Q: The target is a GrpB family protein from Pseudomonadota, possibly a single domain of it: MALTSKITPYNPTWPARFLADKPLIASAFGDELIAIQHIGSTSVPGLAAKPEIDVLIEVHDHCNASARDEVLMGLGYVRGSDLSEGHHFYRRNVDGIRTHKLHACARGHLAITQMLGFRDLLRCNASMRQQYEALKLQLESSNTGGMAEYLEKKSPFIIAALLHAGISIPG

The starting minibinder is: QSLSASVRAFYKRLSEVLQSYLEELRRRREDGEIDEEEVEERRKSAIKIFAYYMKQFIRLQALKQSKDASEDEVDDFESLFYR

In silico complex, binder last:
Amino acid sequence: MALTSKITPYNPTWPARFLADKPLIASAFGDELIAIQHIGSTSVPGLAAKPEIDVLIEVHDHCNASARDEVLMGLGYVRGSDLSEGHHFYRRNVDGIRTHKLHACARGHLAITQMLGFRDLLRCNASMRQQYEALKLQLESSNTGGMAEYLEKKSPFIIAALLHAGISIPG
Amino acid sequence: QSLSASVRAFYKRLSEVLQSYLEELRRRREDGEIDEEEVEERRKSAIKIFAYYMKQFIRLQALKQSKDASEDEVDDFESLFYR
């Protein structure tokens, strides 16, 4: 199961893996493509993380989703469940281990602001980054319950950080 | 419709985060650091963030209770809460 991967020290090759993947992922999109960005913990230098490359793909719309899904599948990215309206998700596993998560979000979606905002906060605030790392390592080592309990403790930290940093959500 | 214990616990935790933040906004307003317009903008944004996460957490709990949900589907949806 991909979620059984342990947190490792920051690996400086993670940005290069994203950069190698980016043009291949971009090839699945047409004129609706706005941006492709490295997100999640592997996008934050110095932050220990599970070795998963998370990618945010911002698009104008999902009108061409069927065609892009086929190209992405050919590259090893299997379409998963839509995580919310306008938020398409893809996973890539190699030898049963989760290696990539793709988030294709329509312009204006809350997830875009939240994912980029948290990434940028951790990139620029060493104290916050260290607190988040410690929390993740504590939760992994304590194994304090199922994923719901983990998300209960981790998500309040993320949300509090976004709020106090002044991250706003367009109306 | 009744909420599960997990949803109620998540609501309580997020409500505490929201109230703490709103108290901080009021303090900064009283100290003259921000004006009433900025307080209102930040309050509205915080409520939208709160509502978004509550909605997605409720959906995750419902998915986990479904007999037809695959392990991959649950894992995919939990990705909203991993960073």

A: Every structure here, and every gain, loss or tie in binding, is computed rather than measured.

Q: The first swap is R83F, at the binder's C-terminus. Arg83 lies against the target's Phe118 and Ile158, and its backbone hydrogen-bonds to Ser41 and Tyr132. What happens?

A: The variant is predicted to bind more tightly and becomes the template, the design that further swaps build on. Phe83 keeps the Tyr132 bond, loses the one to Ser41, and nestles among the target's Met115, Phe118 and Ile158. These greasy neighbors probably suit a phenyl ring better than a charged side chain.

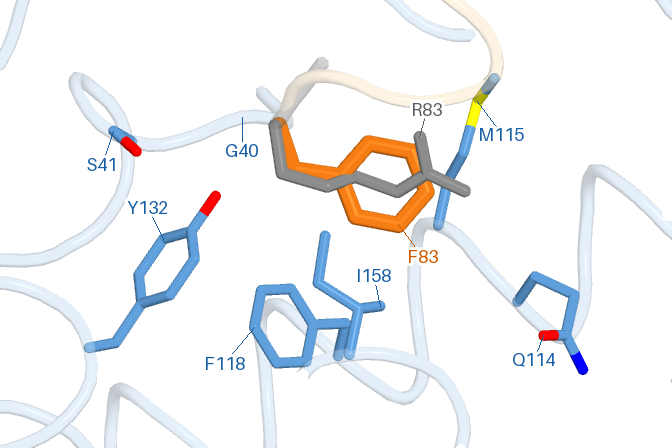
R83F, with the old side chain in gray, the new one in orange, and target residues including Met115, Phe118 and Ile158 in blue. These views use one predicted model apiece and draw its polar contacts as dashes; the text follows the consensus of the predictions, so the two can differ.

Q: What about L14H, E24P, L80F and F81M together? In helix 1, Leu14 touches the target's Pro156 and Ile159, and Glu24 its His164. In helix 3, Leu80 touches the target's Leu83, and Phe81 its Leu151 and Ser155.

A: This combination is predicted to bind more weakly, so the template stays. His14 adds a hydrogen bond to the target's Ser155 and Phe80 reaches its His87 and Met115, but Pro24 and Met81 make no lasting contact. A helix-straining proline or a polar histidine on a nonpolar patch could be responsible, though neither is isolated.

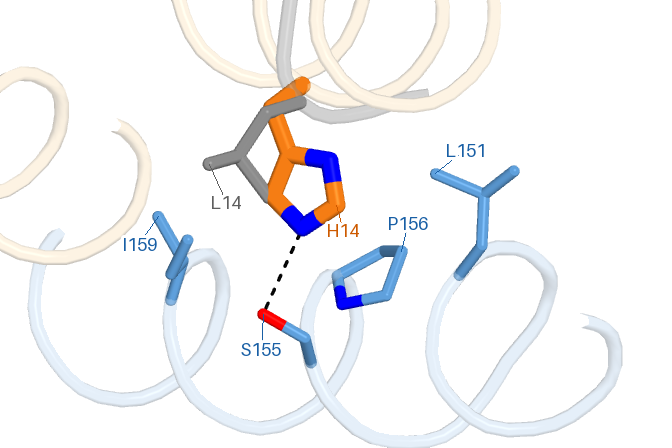
L14H beside the target's Ser155, Pro156 and Ile159.

Q: And F81D alone, replacing the ring that rests on the target's Leu151 and Ser155?

A: Predicted binding is about the same, and the swap is not kept. Asp81 meets the target's Met147 and Tyr150 and forms a salt bridge with Lys154. The charge pair may just repay the lost nonpolar packing.

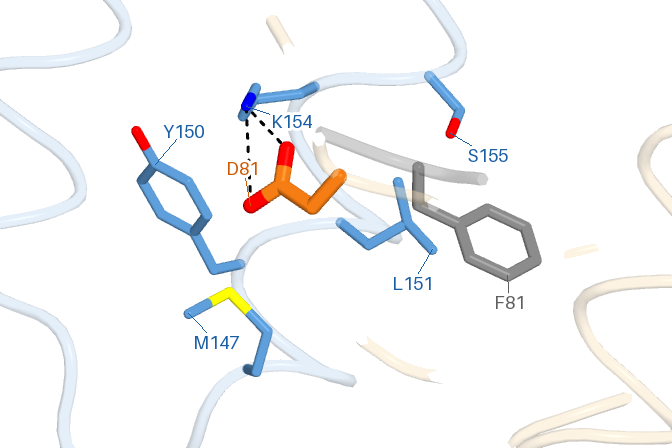
F81D among the target's Met147, Tyr150, Leu151, Lys154 and Ser155.

Q: In helix 2, Tyr53 hydrogen-bonds to the target's Gln114 and leans on Ile159. What does Y53W do?

A: Tighter binding is predicted, and this becomes the template. Trp53 retains both contacts and extends to the target's Ser155 and Ile158. The larger ring probably covers more of that helix while its NH still serves as a hydrogen-bond donor.

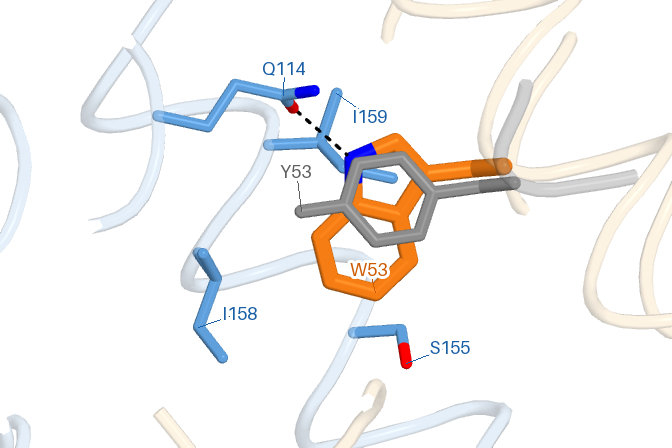
Y53W with the target's Gln114, Ser155, Ile158 and Ile159.

Q: Phe57, a turn further along, sits against the target's Leu151. How does F57Y fare?

A: It leaves predicted binding essentially unchanged, so Phe57 stays. Tyr57 touches the same leucine, and its hydroxyl finds no partner on the target, which likely explains the tie.

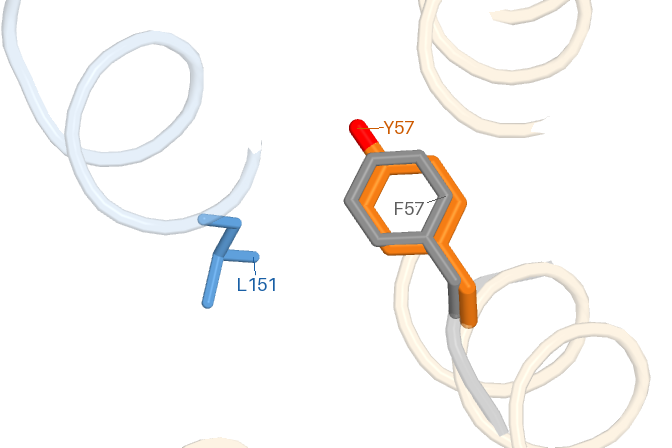
F57Y next to the target's Leu151.

Q: Take A9L, D72S, S79G and F83H. Ala9 grazes the target's Glu152, Asp72 touches Arg91, and Ser79 contacts Phe89 and hydrogen-bonds to Lys101. Phe83 occupies the target's pocket of Gln114, Met115, Phe118 and Ile158.

A: The variant is predicted to bind more weakly and is dropped. Leu9, Ser72 and Gly79 only brush the target. His83 gives up the pocket packing and makes a backbone hydrogen bond to the target's Lys154. Losing that packing is a plausible cause, but glycine also removes Ser79's contacts and may loosen helix 3.

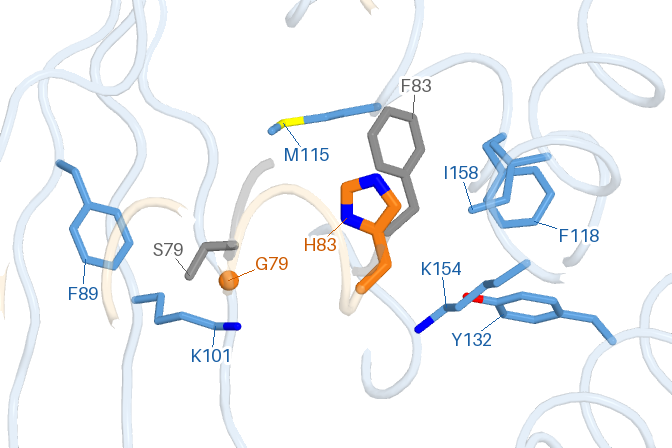
F83H and S79G, with the target's Phe89, Lys101, Met115, Phe118, Lys154 and Ile158.

Q: How about A46M, E71F, D72E and F81Q? Ala46 is barely in reach of the target's Leu163, while Glu71 touches its Met1, Asp72 its Arg91, and Phe81 its Leu151.

A: Weaker binding is predicted, and none is kept. Met46 now packs against the target's Leu163, the others keep their partners, and Gln81 adds a backbone hydrogen bond to Lys154. The binder's Trp53 slips off the target's Ile158, but the contacts offer no clear explanation.

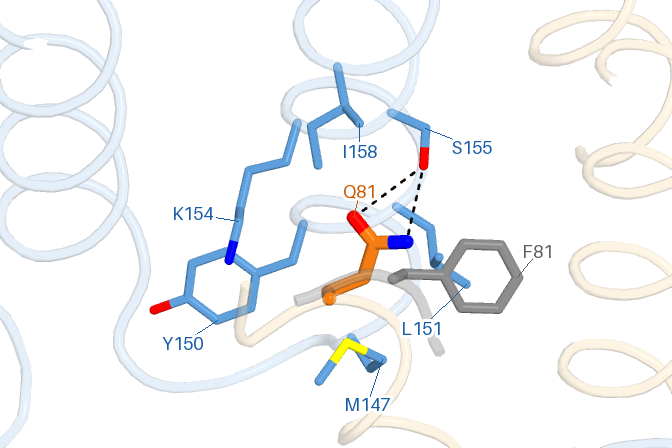
F81Q near the target's Tyr150, Leu151 and Lys154.

Q: Leu3, near the binder's N-terminus, has no stable contact with the target. What comes of L3F?

A: The prediction hardly moves, and the template stands. Phe3 also stays clear of the target, so its extra bulk presumably has nothing to act on.

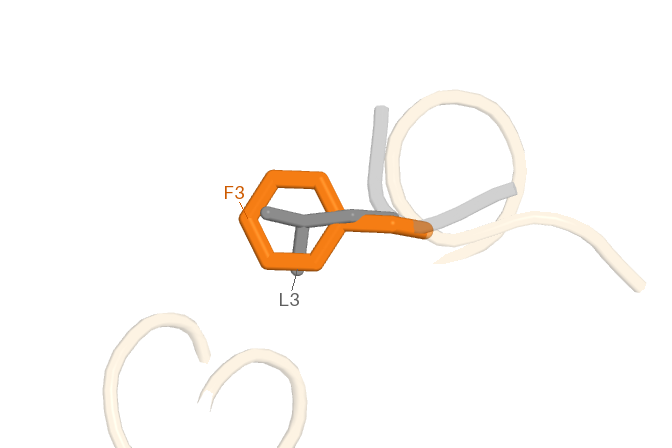
L3F, with no target residue near enough to be drawn.

Q: And K48R, where the helix 2 lysine lies along the target's Ile169?

A: It is predicted to bind about as tightly as the template and is not adopted. Arg48 touches the target's Ile169 and also Gly171. One long, positive side chain seems as good as another beside this terminal loop.

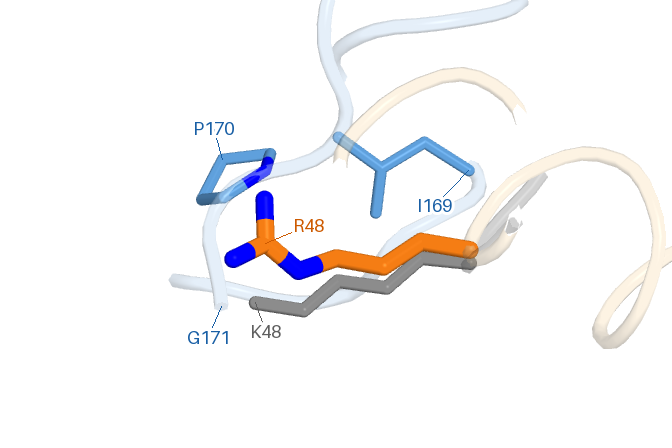
K48R alongside the target's Ile169, Pro170 and Gly171.

Q: Consider F10V, K48E, Y52F and F83W. Phe10 touches the target's Leu151 and Ser155, Lys48 its Ile169, and Tyr52 its Leu110 and Gln114. Phe83 is in the pocket by Phe118.

A: Together they are predicted to bind more weakly, so the template holds. Val10 touches only the target's Glu152, Glu48 nearly leaves Ile169, and Phe52 trades Gln114 for His109. Trp83 keeps the pocket contacts, while Trp53 loses the target's Ser155 and Ile158. Thinner packing at several sites may add up, and tryptophan at 83 cannot be judged separately.

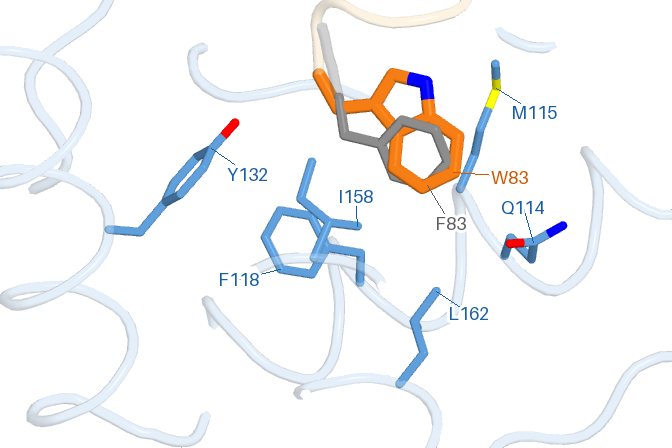
F83W among the target's Gln114, Met115, Phe118, Tyr132 and Ile158.

Q: D72R reverses the charge of a helix 3 residue touching the target's Arg91. What is the result?

A: No real change in binding is predicted, and Asp72 remains. Arg72 still touches the target's Arg91, despite bringing like charges together. Flexible side chains and surrounding water may soften the repulsion.

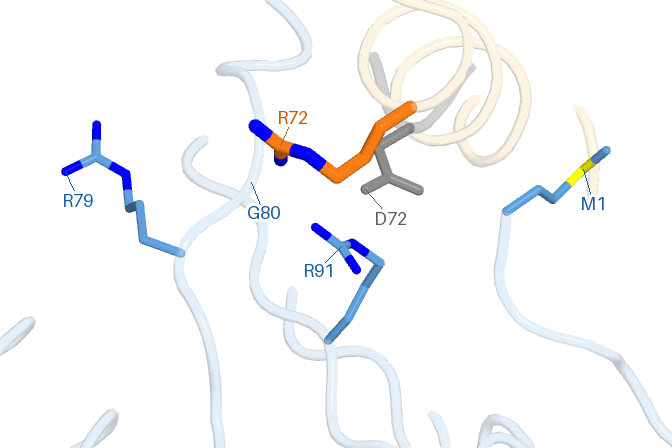
D72R near the target's Gly80 and Arg91.

Q: Tyr21, in helix 1, contacts the target's Leu163 and His164 and hydrogen-bonds to the Leu163 backbone. What about Y21I?

A: That variant is predicted to bind more weakly and is set aside. Ile21 touches both residues but cannot make the hydrogen bond, and Trp53 loses the target's Ser155 and Ile158. The tyrosine hydroxyl may help hold the binder in register.

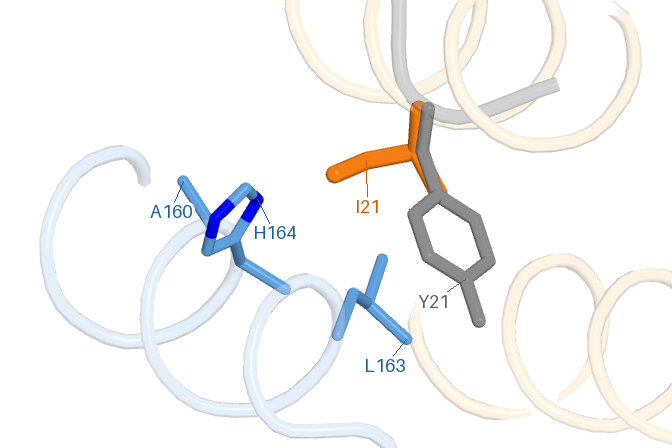
Y21I with the target's Ala160, Leu163 and His164.

Q: Asp76, in helix 3, forms a salt bridge with the target's Arg91, hydrogen-bonds to its Ser81 backbone and touches Phe89. What does D76Y do?

A: It is predicted to bind much more weakly, so Asp76 stays. Tyr76 keeps the hydrogen bond and packs against the target's Leu83 and Phe89, but the salt bridge is gone. Putting a bulky ring where a compact charge sat is the likely problem.

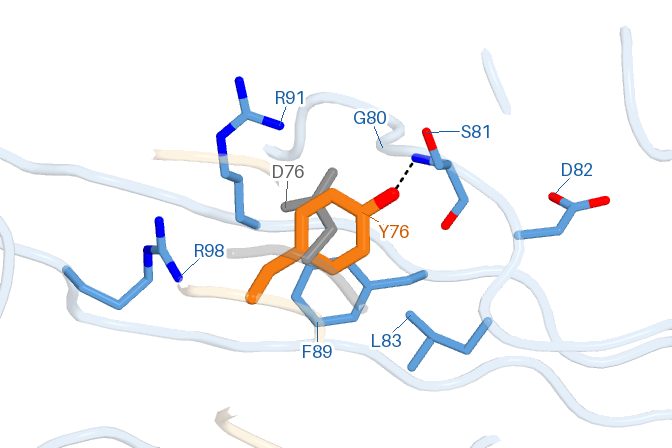
D76Y among the target's Ser81, Leu83, Phe89 and Arg91.

Q: Suppose that aspartate changes through D76L, along with F10Y, A46G and Y82S. Phe10 rests on the target's Leu151 and Ser155, Ala46 skims Leu163, and Tyr82 lies on Met147 and Tyr150.

A: Predicted binding comes out about level, and the template is retained. The binder shifts position, with Leu76 and Gly46 scarcely touching the target. Tyr10 hydrogen-bonds to the target's Ser155, and Ser82 to its Asp54, His103 and Gly40 backbone. These bonds may offset the lost salt bridge, which appears dispensable in this arrangement.

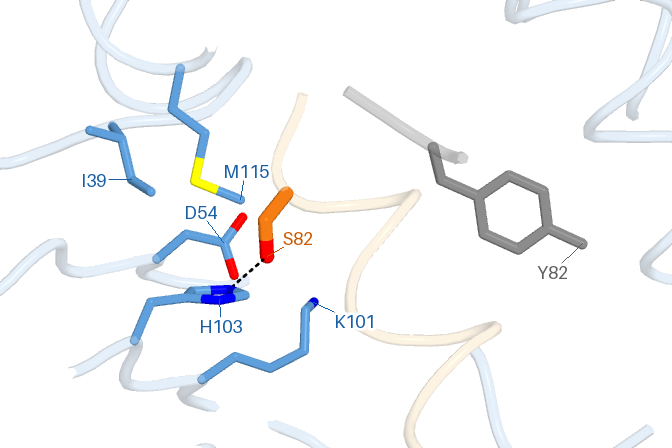
Y82S near the target's Asp54 and His103, with the old binder laid onto the new pose.

Q: What about L14Y alone, at the leucine that sits on the target's Pro156 and Ile159?

A: Much weaker binding is predicted, and the swap is discarded. Tyr14 keeps those contacts and adds the target's Ser155, but the binder's Phe10 and Trp53 both lose Ser155, and Trp53 also loses Ile158. The ring probably wedges its neighbors away from the target helix, which would also fit the earlier variant containing His14.

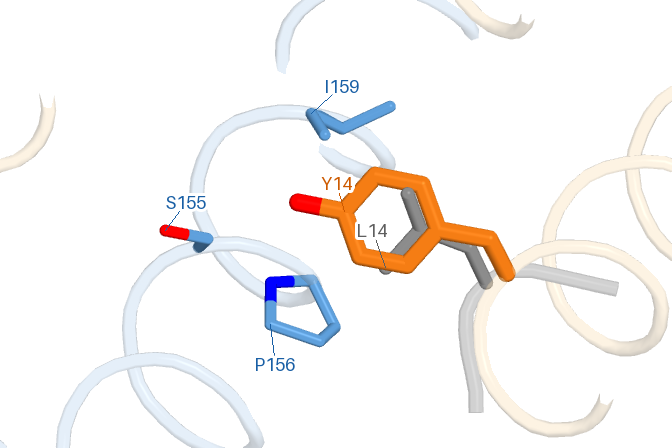
L14Y against the target's Ser155, Pro156 and Ile159.

Q: And Q56H, V74I, F81D and Y82S together? Gln56 just brushes the target's Leu83 and Ser84, and Val74 has no lasting contact. Phe81 touches the target's Leu151, and Tyr82 its Met147 and Tyr150.

A: This variant is predicted to bind more tightly and becomes the template. His56 hydrogen-bonds to the target's Leu83 backbone, while Ile74 stays out of contact. Asp81 forms salt bridges with the target's Lys50 and Lys154, despite nearby Glu52, and Ser82 hydrogen-bonds to Asp54 and His103. The two small polar residues may fit this charged region best as a pair, but no single swap can be credited.

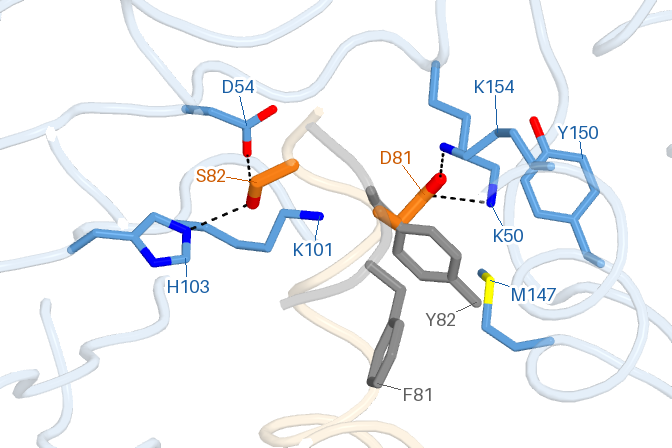
Y82S and F81D with the target's Lys50, Asp54, His103 and Lys154, the old binder laid onto the new pose.

Q: Which design is best overall?

A: That last one, carrying Y53W, Q56H, V74I, F81D, Y82S and R83F. It is predicted to bind far more tightly than the start, with a confidently modelled interface.

Its sequence is: QSLSASVRAFYKRLSEVLQSYLEELRRRREDGEIDEEEVEERRKSAIKIFAYWMKHFIRLQALKQSKDASEDEIDDFESLDSF

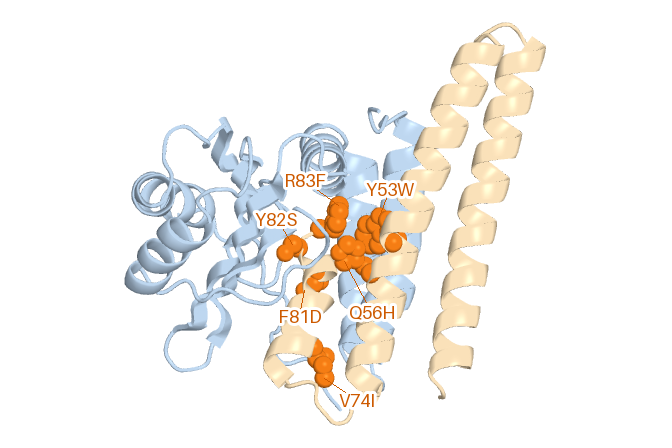
The final complex, with the target in pale blue, the binder in pale orange, and side chains that differ from the start as orange spheres.

Q: What does this target want from a binder?

A: The predictions favor close nonpolar packing on the target helix running from Ser155 to His164. Binder position 53 suits a tryptophan that also hydrogen-bonds to the target's Gln114, position 14 a leucine, and position 21 a tyrosine that reaches the Leu163 backbone. At position 83, they favor phenylalanine in the pocket lined by the target's Met115, Phe118 and Ile158.

Along helix 3, the best design uses small polar residues: Asp76 against the target's Arg91 and, supported only in combination, Asp81 by Lys50 and Lys154 with Ser82 by Asp54 and His103. Binder positions 3, 48, 57 and 72 tolerate the single swaps tried. The predictions argue against a bulky ring at 14 or 76, trading Tyr21 for a nonpolar residue like isoleucine, and changes that pull Trp53 off the target's Ile158.